The target is the dinitrogenase iron-molybdenum cofactor protein from Peptostreptococcaceae.

Target sequence: MKICFPVKEDKGLDSVLYGHFGTAPIFIVCDTETGEFEAVENGHLDPATGKHPEGQCNPVKALNGAVVDVAVVAGIGKGAMMKLGEAGISVYQGNSLLNVKGNLDMIKEGKLILFDINKTCLHHH

Starting nanobody binder, numbered sequentially along the chain: QVQLQESGGGLVQPGGSLRLSCAASGSISDFYILGWYRQDPGKGRELVALISKRGRTLYAGSVKGRFTISRDNAKNTVYLEMSSLKPEDTAVYYCNAYRYTRRGSAETFWGQGTQVTVSS

Modelled complex:
């Protein structure tokens, strides 16, 4: 499974999650089959401004041709999340207190939950 | 409202094999992630395997190489092929499915579980 992590700086598995998918300068893409990872530059950012084109949200273009099954995010807009879903990419709520390695460990322990714009990270009883 | 029903559990000797099935009451083609979890008495549920809409898989380290998850969208069924079973694989196994609504809410569904017991 190919898992994508939005990050600010490429420190491999030590990278810290970036607060918003669409404006992340880099994605760490991990392959759980091989244990390998790569850094992918955001294909939808203007390098001069660090922003995507005005009025355009294109999270698939941001992935810059990378094959991704899952994105683990600290934050994402509804439009971007829905577009990732349309492309067959599931979005999970990342733990922003953990680096990429810590979030991978949480996936292996079954502790990640699906990102839900309409609720906090805790369920009501 | 999709219902999930597991079957195929039972008692097996160490080194044995089982095939678990999870039948959905509706189409599974809309689910982005399907999975199997297991739970020992007195513990939380742990991940066993996930399968994406594209058919890529993730396994817990303890089952990698011994278990295979698959999906058959035409039969609305998820499978877990279990081989080289060990006593520590003894648990209740749960089928799980996730999808997004058009409003961006996560919908999650759980089966009721099937018991797997590995004992000599």
């Amino acid at each position: 499974m190919k898992i994508c992590f939005p990050v600010k700086e490429d420190k491999g598995l030590d990278s810290v999650l970036y607060g918003h998918f669409g404006t992340a300068p880099i994605f760490i893409v991990c392959d759980t089959e091989t244990g390998e990872f790569e850094a992918v530059e955001n294909g939808h950012l203007d390098p001069a401004t660090g922003k995507h084109p005005e009025g355009q949200c294109n999270p698939v273009k941001a992935l810059n041709g990378a094959v991704v099954d899952v994105a683990v995010v600290a934050g994402i807009g509804k439009g971007a999340m829905m577009k990732l879903g349309e492309a067959g990419i599931s979005v999970y709520q990342g733990n922003s207190l953990l680096n990429v390695k810590g979030n991978l460990d949480m996936i292996k322990e079954g502790k990640l939950i699906l990102f839900d714009i309409n609720k906090t990270c805790l369920h009501h009883h | 409202q999709v219902q999930l029903q597991e079957s195929g559990g039972g008692l097996v000797q160490p080194g044995g094999s089982l095939r678990l099935s999870c039948a959905a009451s509706g189409s599974i083609s809309d689910f982005y992630i399907l999975g199997w979890y297991r739970q020992d008495p007195g513990k939380g549920r742990e991940l066993v395997a996930l399968i994406s809409k594209r058919g890529r898989t993730l396994y817990a380290g303890s089952v990698k190489g011994r278990f295979t998850i698959s999906r058959d969208n035409a039969k609305n069924t998820v499978y877990l092929e279990m081989s080289s079973l060990k006593p520590e694989d003894t648990a209740v196994y749960y089928c799980n499915a996730y999808r997004y609504t058009r409003r961006g809410s996560a919908e999650t569904f759980w089966g009721q579980g099937t018991q797997v017991t590995v004992s000599s």

All structures here are modelled, and every effect on binding is an estimate that no experiment has tested.

## Candidate 1: Tyr32→Asn

The edit replaces Tyr32 in the binder's CDR1, whose contacts are unknown because the starting design cannot be placed reliably on the target. It is predicted to boost binding greatly, and this candidate becomes the parent. Asn32 hydrogen-bonds to the backbone of target Gly85 and rests against Gly88. A short amide probably suits this exposed backbone better than a bulky ring.

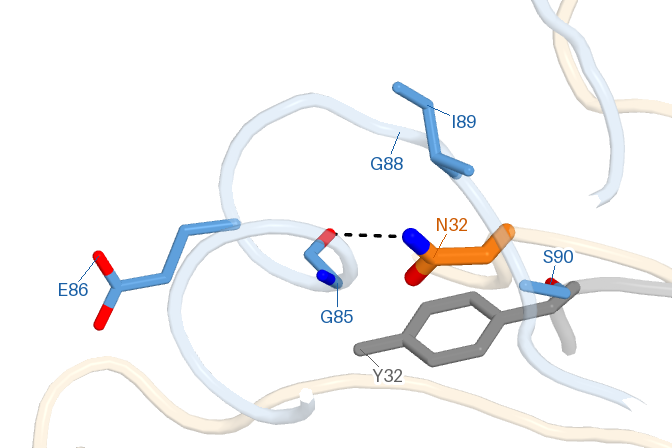
Tyr32→Asn, with the old side chain gray, the new one orange, and target Gly85, Glu86, Gly88, Ile89 and Ser90 blue. In every panel, a dashed line is a polar contact in that particular model; the text goes by what most predictions agree on, which may be fewer bonds.

## Candidate 2: Leu50→Phe

Leu50 in CDR2 only grazes target Met1, Tyr92 and Leu112. With phenylalanine, the modelled interaction gets much weaker, so the parent stays. No reliable pose emerges, which suggests there is little spare room here despite the light contacts.

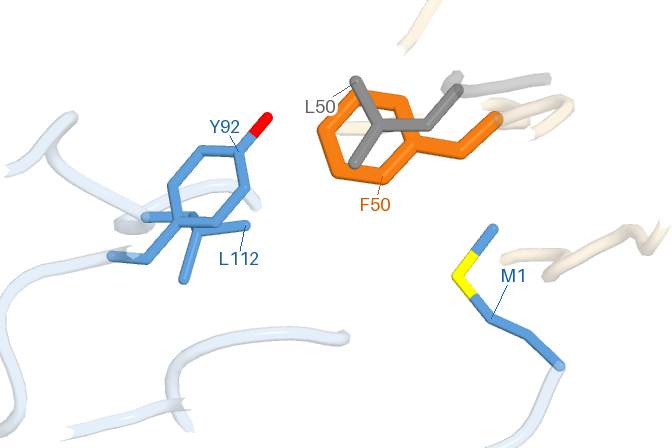
Leu50→Phe beside target Met1, Tyr92 and Leu112.

## Candidate 3: Ser52→Tyr

Ser52 in CDR2 lies against target Met1 and Asp69 and hydrogen-bonds to the latter. Tyrosine is predicted to diminish binding sharply and is dropped. The binder no longer docks convincingly, probably because the ring cannot fit where serine's small hydroxyl group reaches the carboxylate.

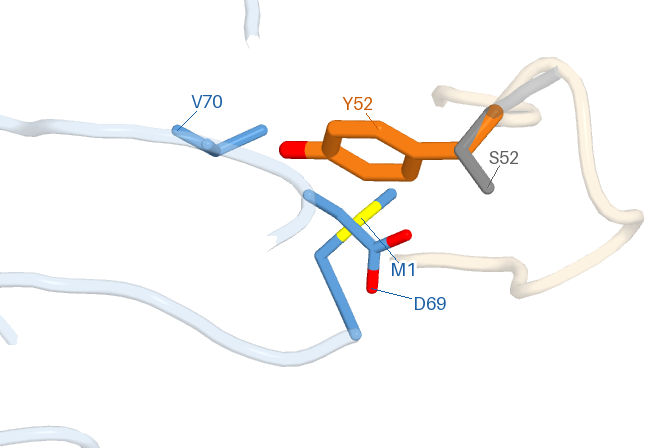
Ser52→Tyr laid onto the parent's pose, with target Met1, Asp69 and Val70.

## Candidate 4: Leu50→Ser

This edit puts a small polar residue where Leu50 skims target Met1, Tyr92 and Leu112. The modelled interaction gets far weaker, and leucine stays. Ser50 just brushes Met1. Binder Leu47 loses its backbone hydrogen bond with target Gly110 and its contact with Leu112, while binder Arg54 loses its salt bridge to target Asp69. Since phenylalanine also fares poorly, a medium-sized hydrophobic residue may be needed to seat this face.

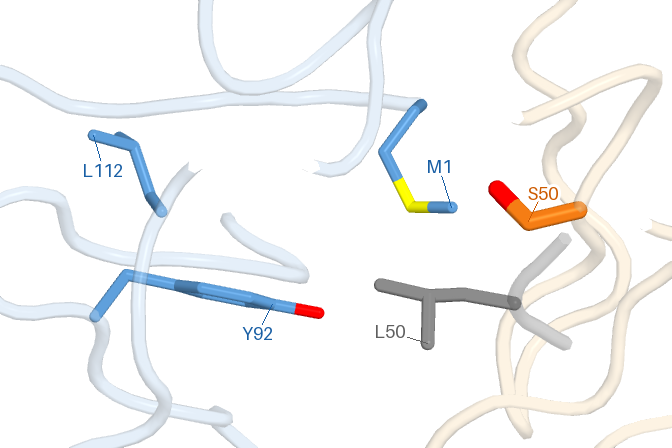
Leu50→Ser with target Met1, Tyr92 and Leu112.

## Candidate 5: Ile33→Tyr

Ile33 in CDR1 sits against target Met1 and Ser90. Replacing it with tyrosine is predicted to diminish binding greatly, leaving the parent unchanged. The complex has no dependable pose, so crowding by the larger ring is plausible but unconfirmed.

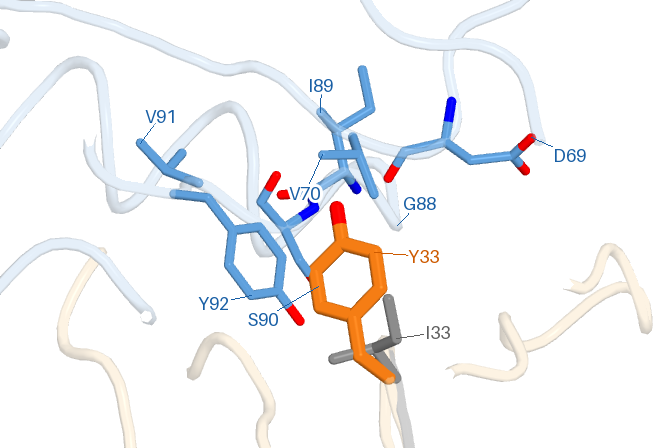
Ile33→Tyr laid onto the parent's pose, near target Asp69, Val70, Ser90 and Tyr92.

## Candidate 6: Ile33→Ser

The same isoleucine, in contact with target Met1 and Ser90, now becomes serine. The modelled interaction gets much stronger, and the edit is carried forward. Ser33 hydrogen-bonds to target Tyr92, the backbone of binder Asn32 bonds to target Ser90, and binder Leu50 settles against target Met1. Asn32 gives up its contact with target Gly88, and binder Arg56 its salt bridge to target Asp69. A small polar residue seems to let the neighbouring loops seat better.

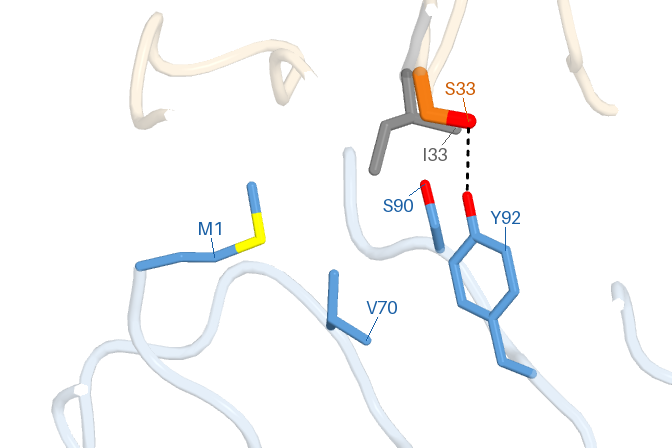
Ile33→Ser among target Met1, Val70, Ser90 and Tyr92.

## Candidate 7: Tyr100→Phe

Tyr100 in CDR3 leans on Met81 and Gly85 in a target helix. Removing its hydroxyl leaves predicted binding about the same, and tyrosine stays. Phe100 keeps both contacts and adds Met82, suggesting that the ring does most of the work in this parent. Elsewhere, binder Asn32 regains target Gly88, and binder Arg56 reaches target Lys2 and takes over from Arg54 in the salt bridge to target Asp69.

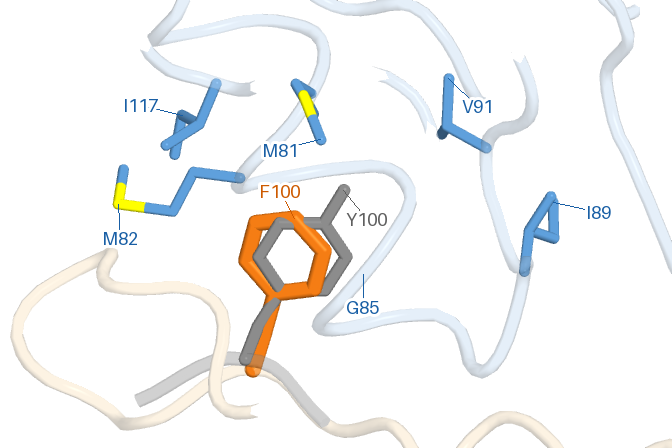
Tyr100→Phe near target Met81, Met82, Gly85 and Val91.

## Candidate 8: Leu58→Phe

Leu58 in CDR2 nestles among target Met1, Thr32 and Ile107. Phenylalanine is predicted to diminish binding and is not kept. The ring retains those contacts and adds target Lys108, but binder Leu50 loses its packing against target Tyr92. The salt bridge to target Asp69 again passes from binder Arg54 to Arg56. The extra bulk may gain local contact at the expense of the neighbouring fit.

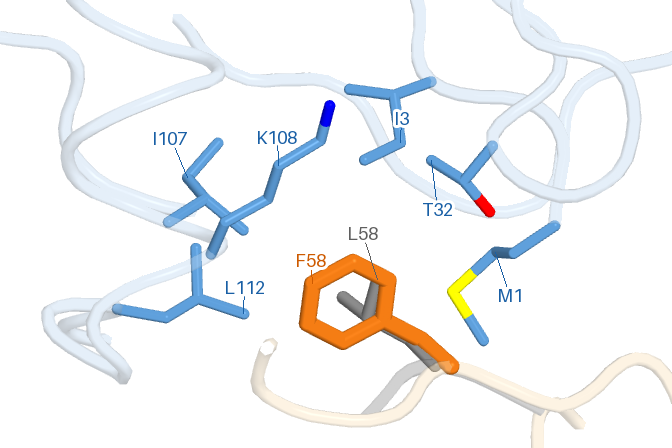
Leu58→Phe with target Met1, Thr32, Ile107 and Lys108.

## Candidate 9: Thr57→Lys

Thr57 in CDR2 makes only glancing contact with target Met1, Thr32 and Glu33. With lysine, the modelled interaction is essentially unchanged, and the parent stands. Lys57 is equally peripheral and forms no salt bridge with Glu33, so a nearby opposite charge appears insufficient.

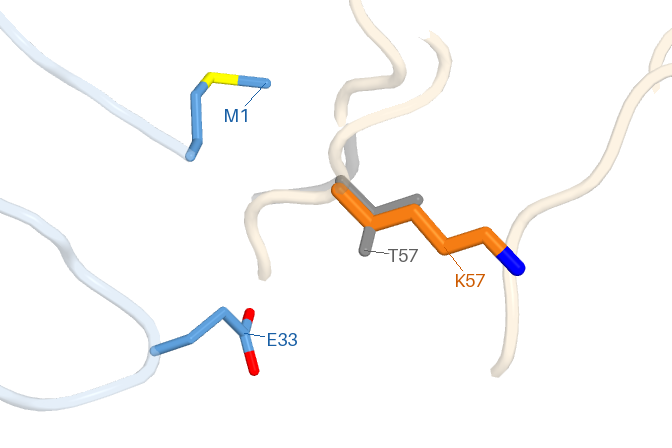
Thr57→Lys beside target Met1 and Glu33.

## Candidate 10: Tyr98→Leu

Tyr98 in CDR3 contacts target Ser90 and Leu114. Leucine is predicted to boost binding and joins the parent. Leu98 keeps Leu114 and trades Ser90 for target Tyr92. Binder Asn32 now presses against target Gly88 and Ile89, and binder Tyr100 against Ser90. The smaller hydrophobic side chain probably fits this patch while letting its neighbours close in.

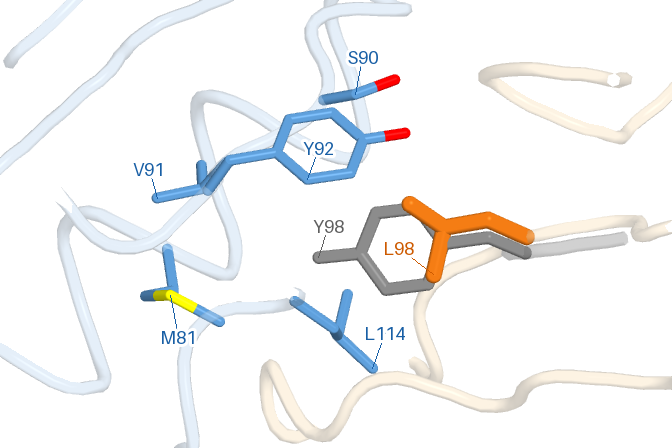
Tyr98→Leu among target Ser90, Val91, Tyr92 and Leu114.

## Candidate 11: Lys53→Asn

Lys53 in CDR2 scarcely reaches target Gly88. Predicted binding holds steady with asparagine, and lysine is retained. Asn53 makes the same faint contact, so neither length nor charge seems to matter much here.

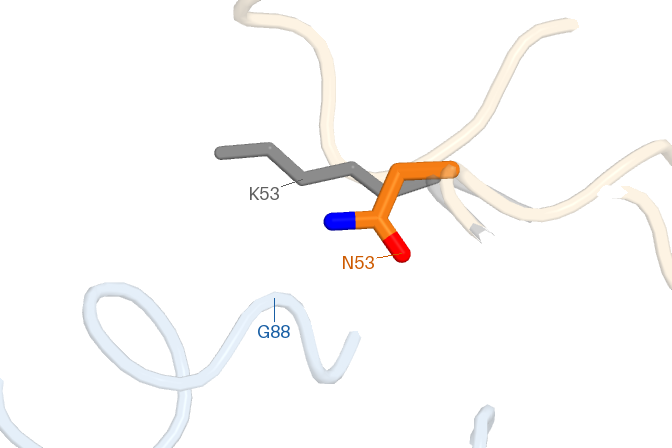
Lys53→Asn near target Gly88.

## Candidate 12: Asn32→Trp

In the parent, Asn32 hydrogen-bonds to the backbone of target Gly85 and Ile89, lies along Gly88, Ile89 and Ser90, and bonds to Ser90 through its own backbone. With tryptophan, the modelled interaction gets far weaker, so asparagine stays. Trp32 touches Gly85 and Gly88 but makes none of those bonds, and new bonds from binder Arg54 to the backbone of target Ala87 and Gly88 do not compensate. As with tyrosine, a large ring apparently cannot replace the compact amide.

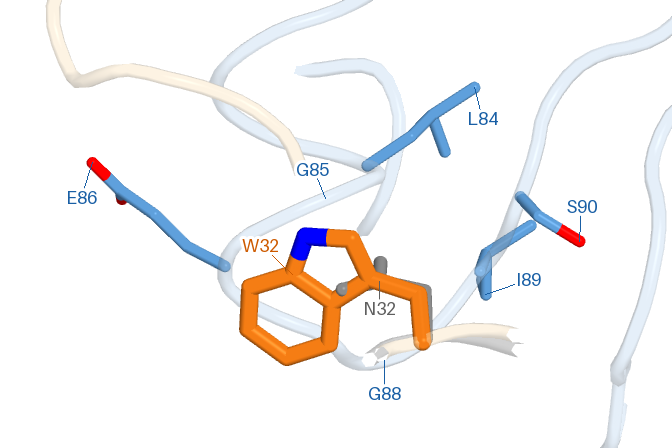
Asn32→Trp with target Gly85, Gly88, Ile89 and Ser90.

## Candidate 13: Arg56→Asn

Arg56 in CDR2 rests against target Met1 and Asp69, forming a salt bridge with Asp69 in the current parent. The edit is predicted to diminish binding and is set aside. Asn56 keeps both contacts but offers a neutral hydrogen bond, likely a poorer match for the carboxylate than a positive charge.

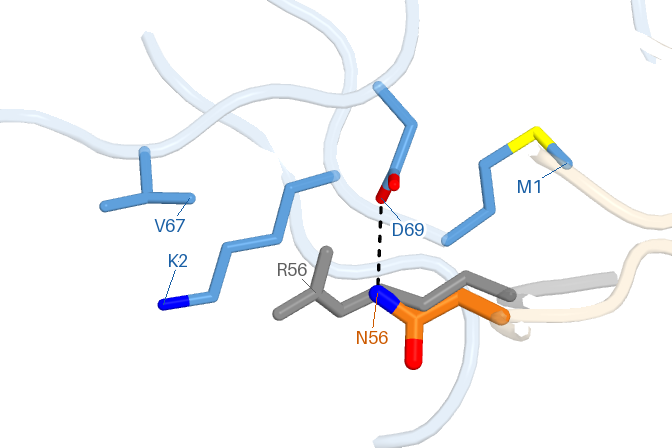
Arg56→Asn near target Met1, Lys2, Val67 and Asp69.

## Candidate 14: Leu50→Trp

Leu50 now sits against target Met1 and Tyr92. The modelled interaction gets much weaker with tryptophan, and leucine remains. The binder cannot be placed with confidence, echoing phenylalanine. Aromatic rings are probably too large for this site, and serine too small or polar.

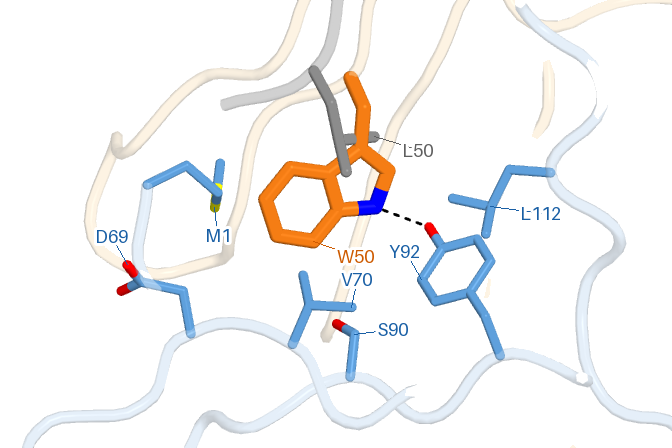
Leu50→Trp among target Met1, Val70, Tyr92 and Leu112.

## Candidate 15: Arg103→Ser

Arg103 in CDR3 lightly brushes target Lys78 and Met82. Serine makes no appreciable difference to predicted binding, so the parent is kept. Its contacts are just as marginal, suggesting that arginine neither grips this helix nor suffers much repulsion from Lys78.

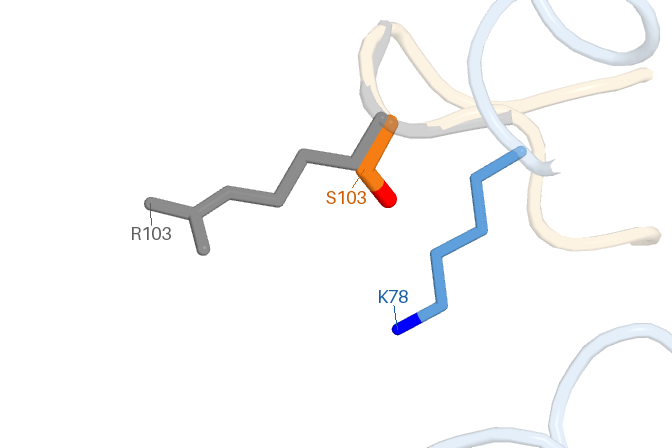
Arg103→Ser beside target Lys78.

## Candidate 16: Ile51→Phe

Ile51 in CDR2 has only a faint contact with target Met1. The modelled interaction stays about level with phenylalanine, which is not adopted. Phe51 also just grazes Met1, probably because this side chain points away from the interface.

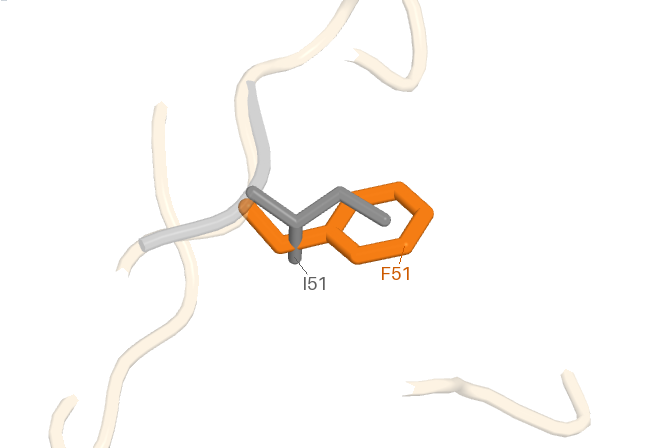
Ile51→Phe, with no target residue close enough to be drawn.

## The design and the target's preferences

The best design is candidate 10, carrying Tyr32→Asn + Ile33→Ser + Tyr98→Leu. Its modelled interaction is far stronger than that of the starting design, and its interface is predicted with confidence.

Final sequence: QVQLQESGGGLVQPGGSLRLSCAASGSISDFNSLGWYRQDPGKGRELVALISKRGRTLYAGSVKGRFTISRDNAKNTVYLEMSSLKPEDTAVYYCNALRYTRRGSAETFWGQGTQVTVSS

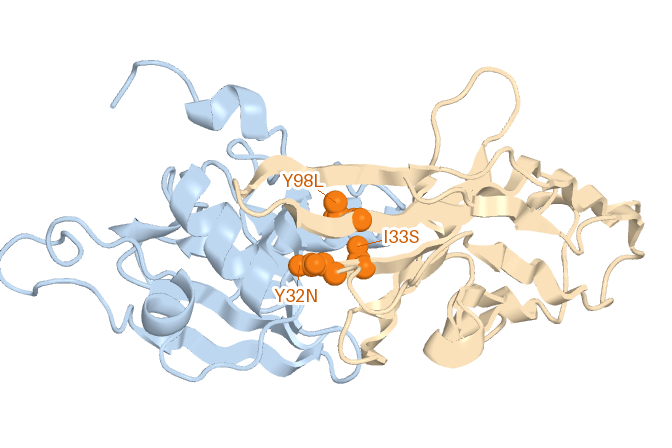
The whole final complex, with the target pale blue, the binder pale orange, and side chains that differ from the start as orange spheres.

The predictions favor small polar residues in CDR1: Asn32 to bond with the backbone of target Gly85 and Ile89, and Ser33 to reach target Tyr92. They prefer leucine at binder positions 50, 58 and 98, covering target Met1, Tyr92, Ile107 and Leu114. Target Asp69 is best served by binder Ser52's compact hydroxyl and Arg56's positive charge. At binder position 100, either ring tried suits the helix around target Met81.

Other modelled contacts are unprobed but look worth preserving. Binder framework residues Leu47, Gly61 and Lys64 bond to the backbone of target Gly110, Lys108 and Thr32 respectively, while binder Ala106 and Thr108 cover target Leu114. Binder positions 51, 53, 57 and 103 tolerate the edits tried without gain, and Thr57 holds target Met1 through its backbone.

The predictions argue against aromatic residues at binder positions 32, 33, 50, 52, 58 and 98, against shrinking Leu50 to serine, and against neutralizing Arg56. Across most of this surface, they favor compact side chains and well-placed polar bonds over added bulk.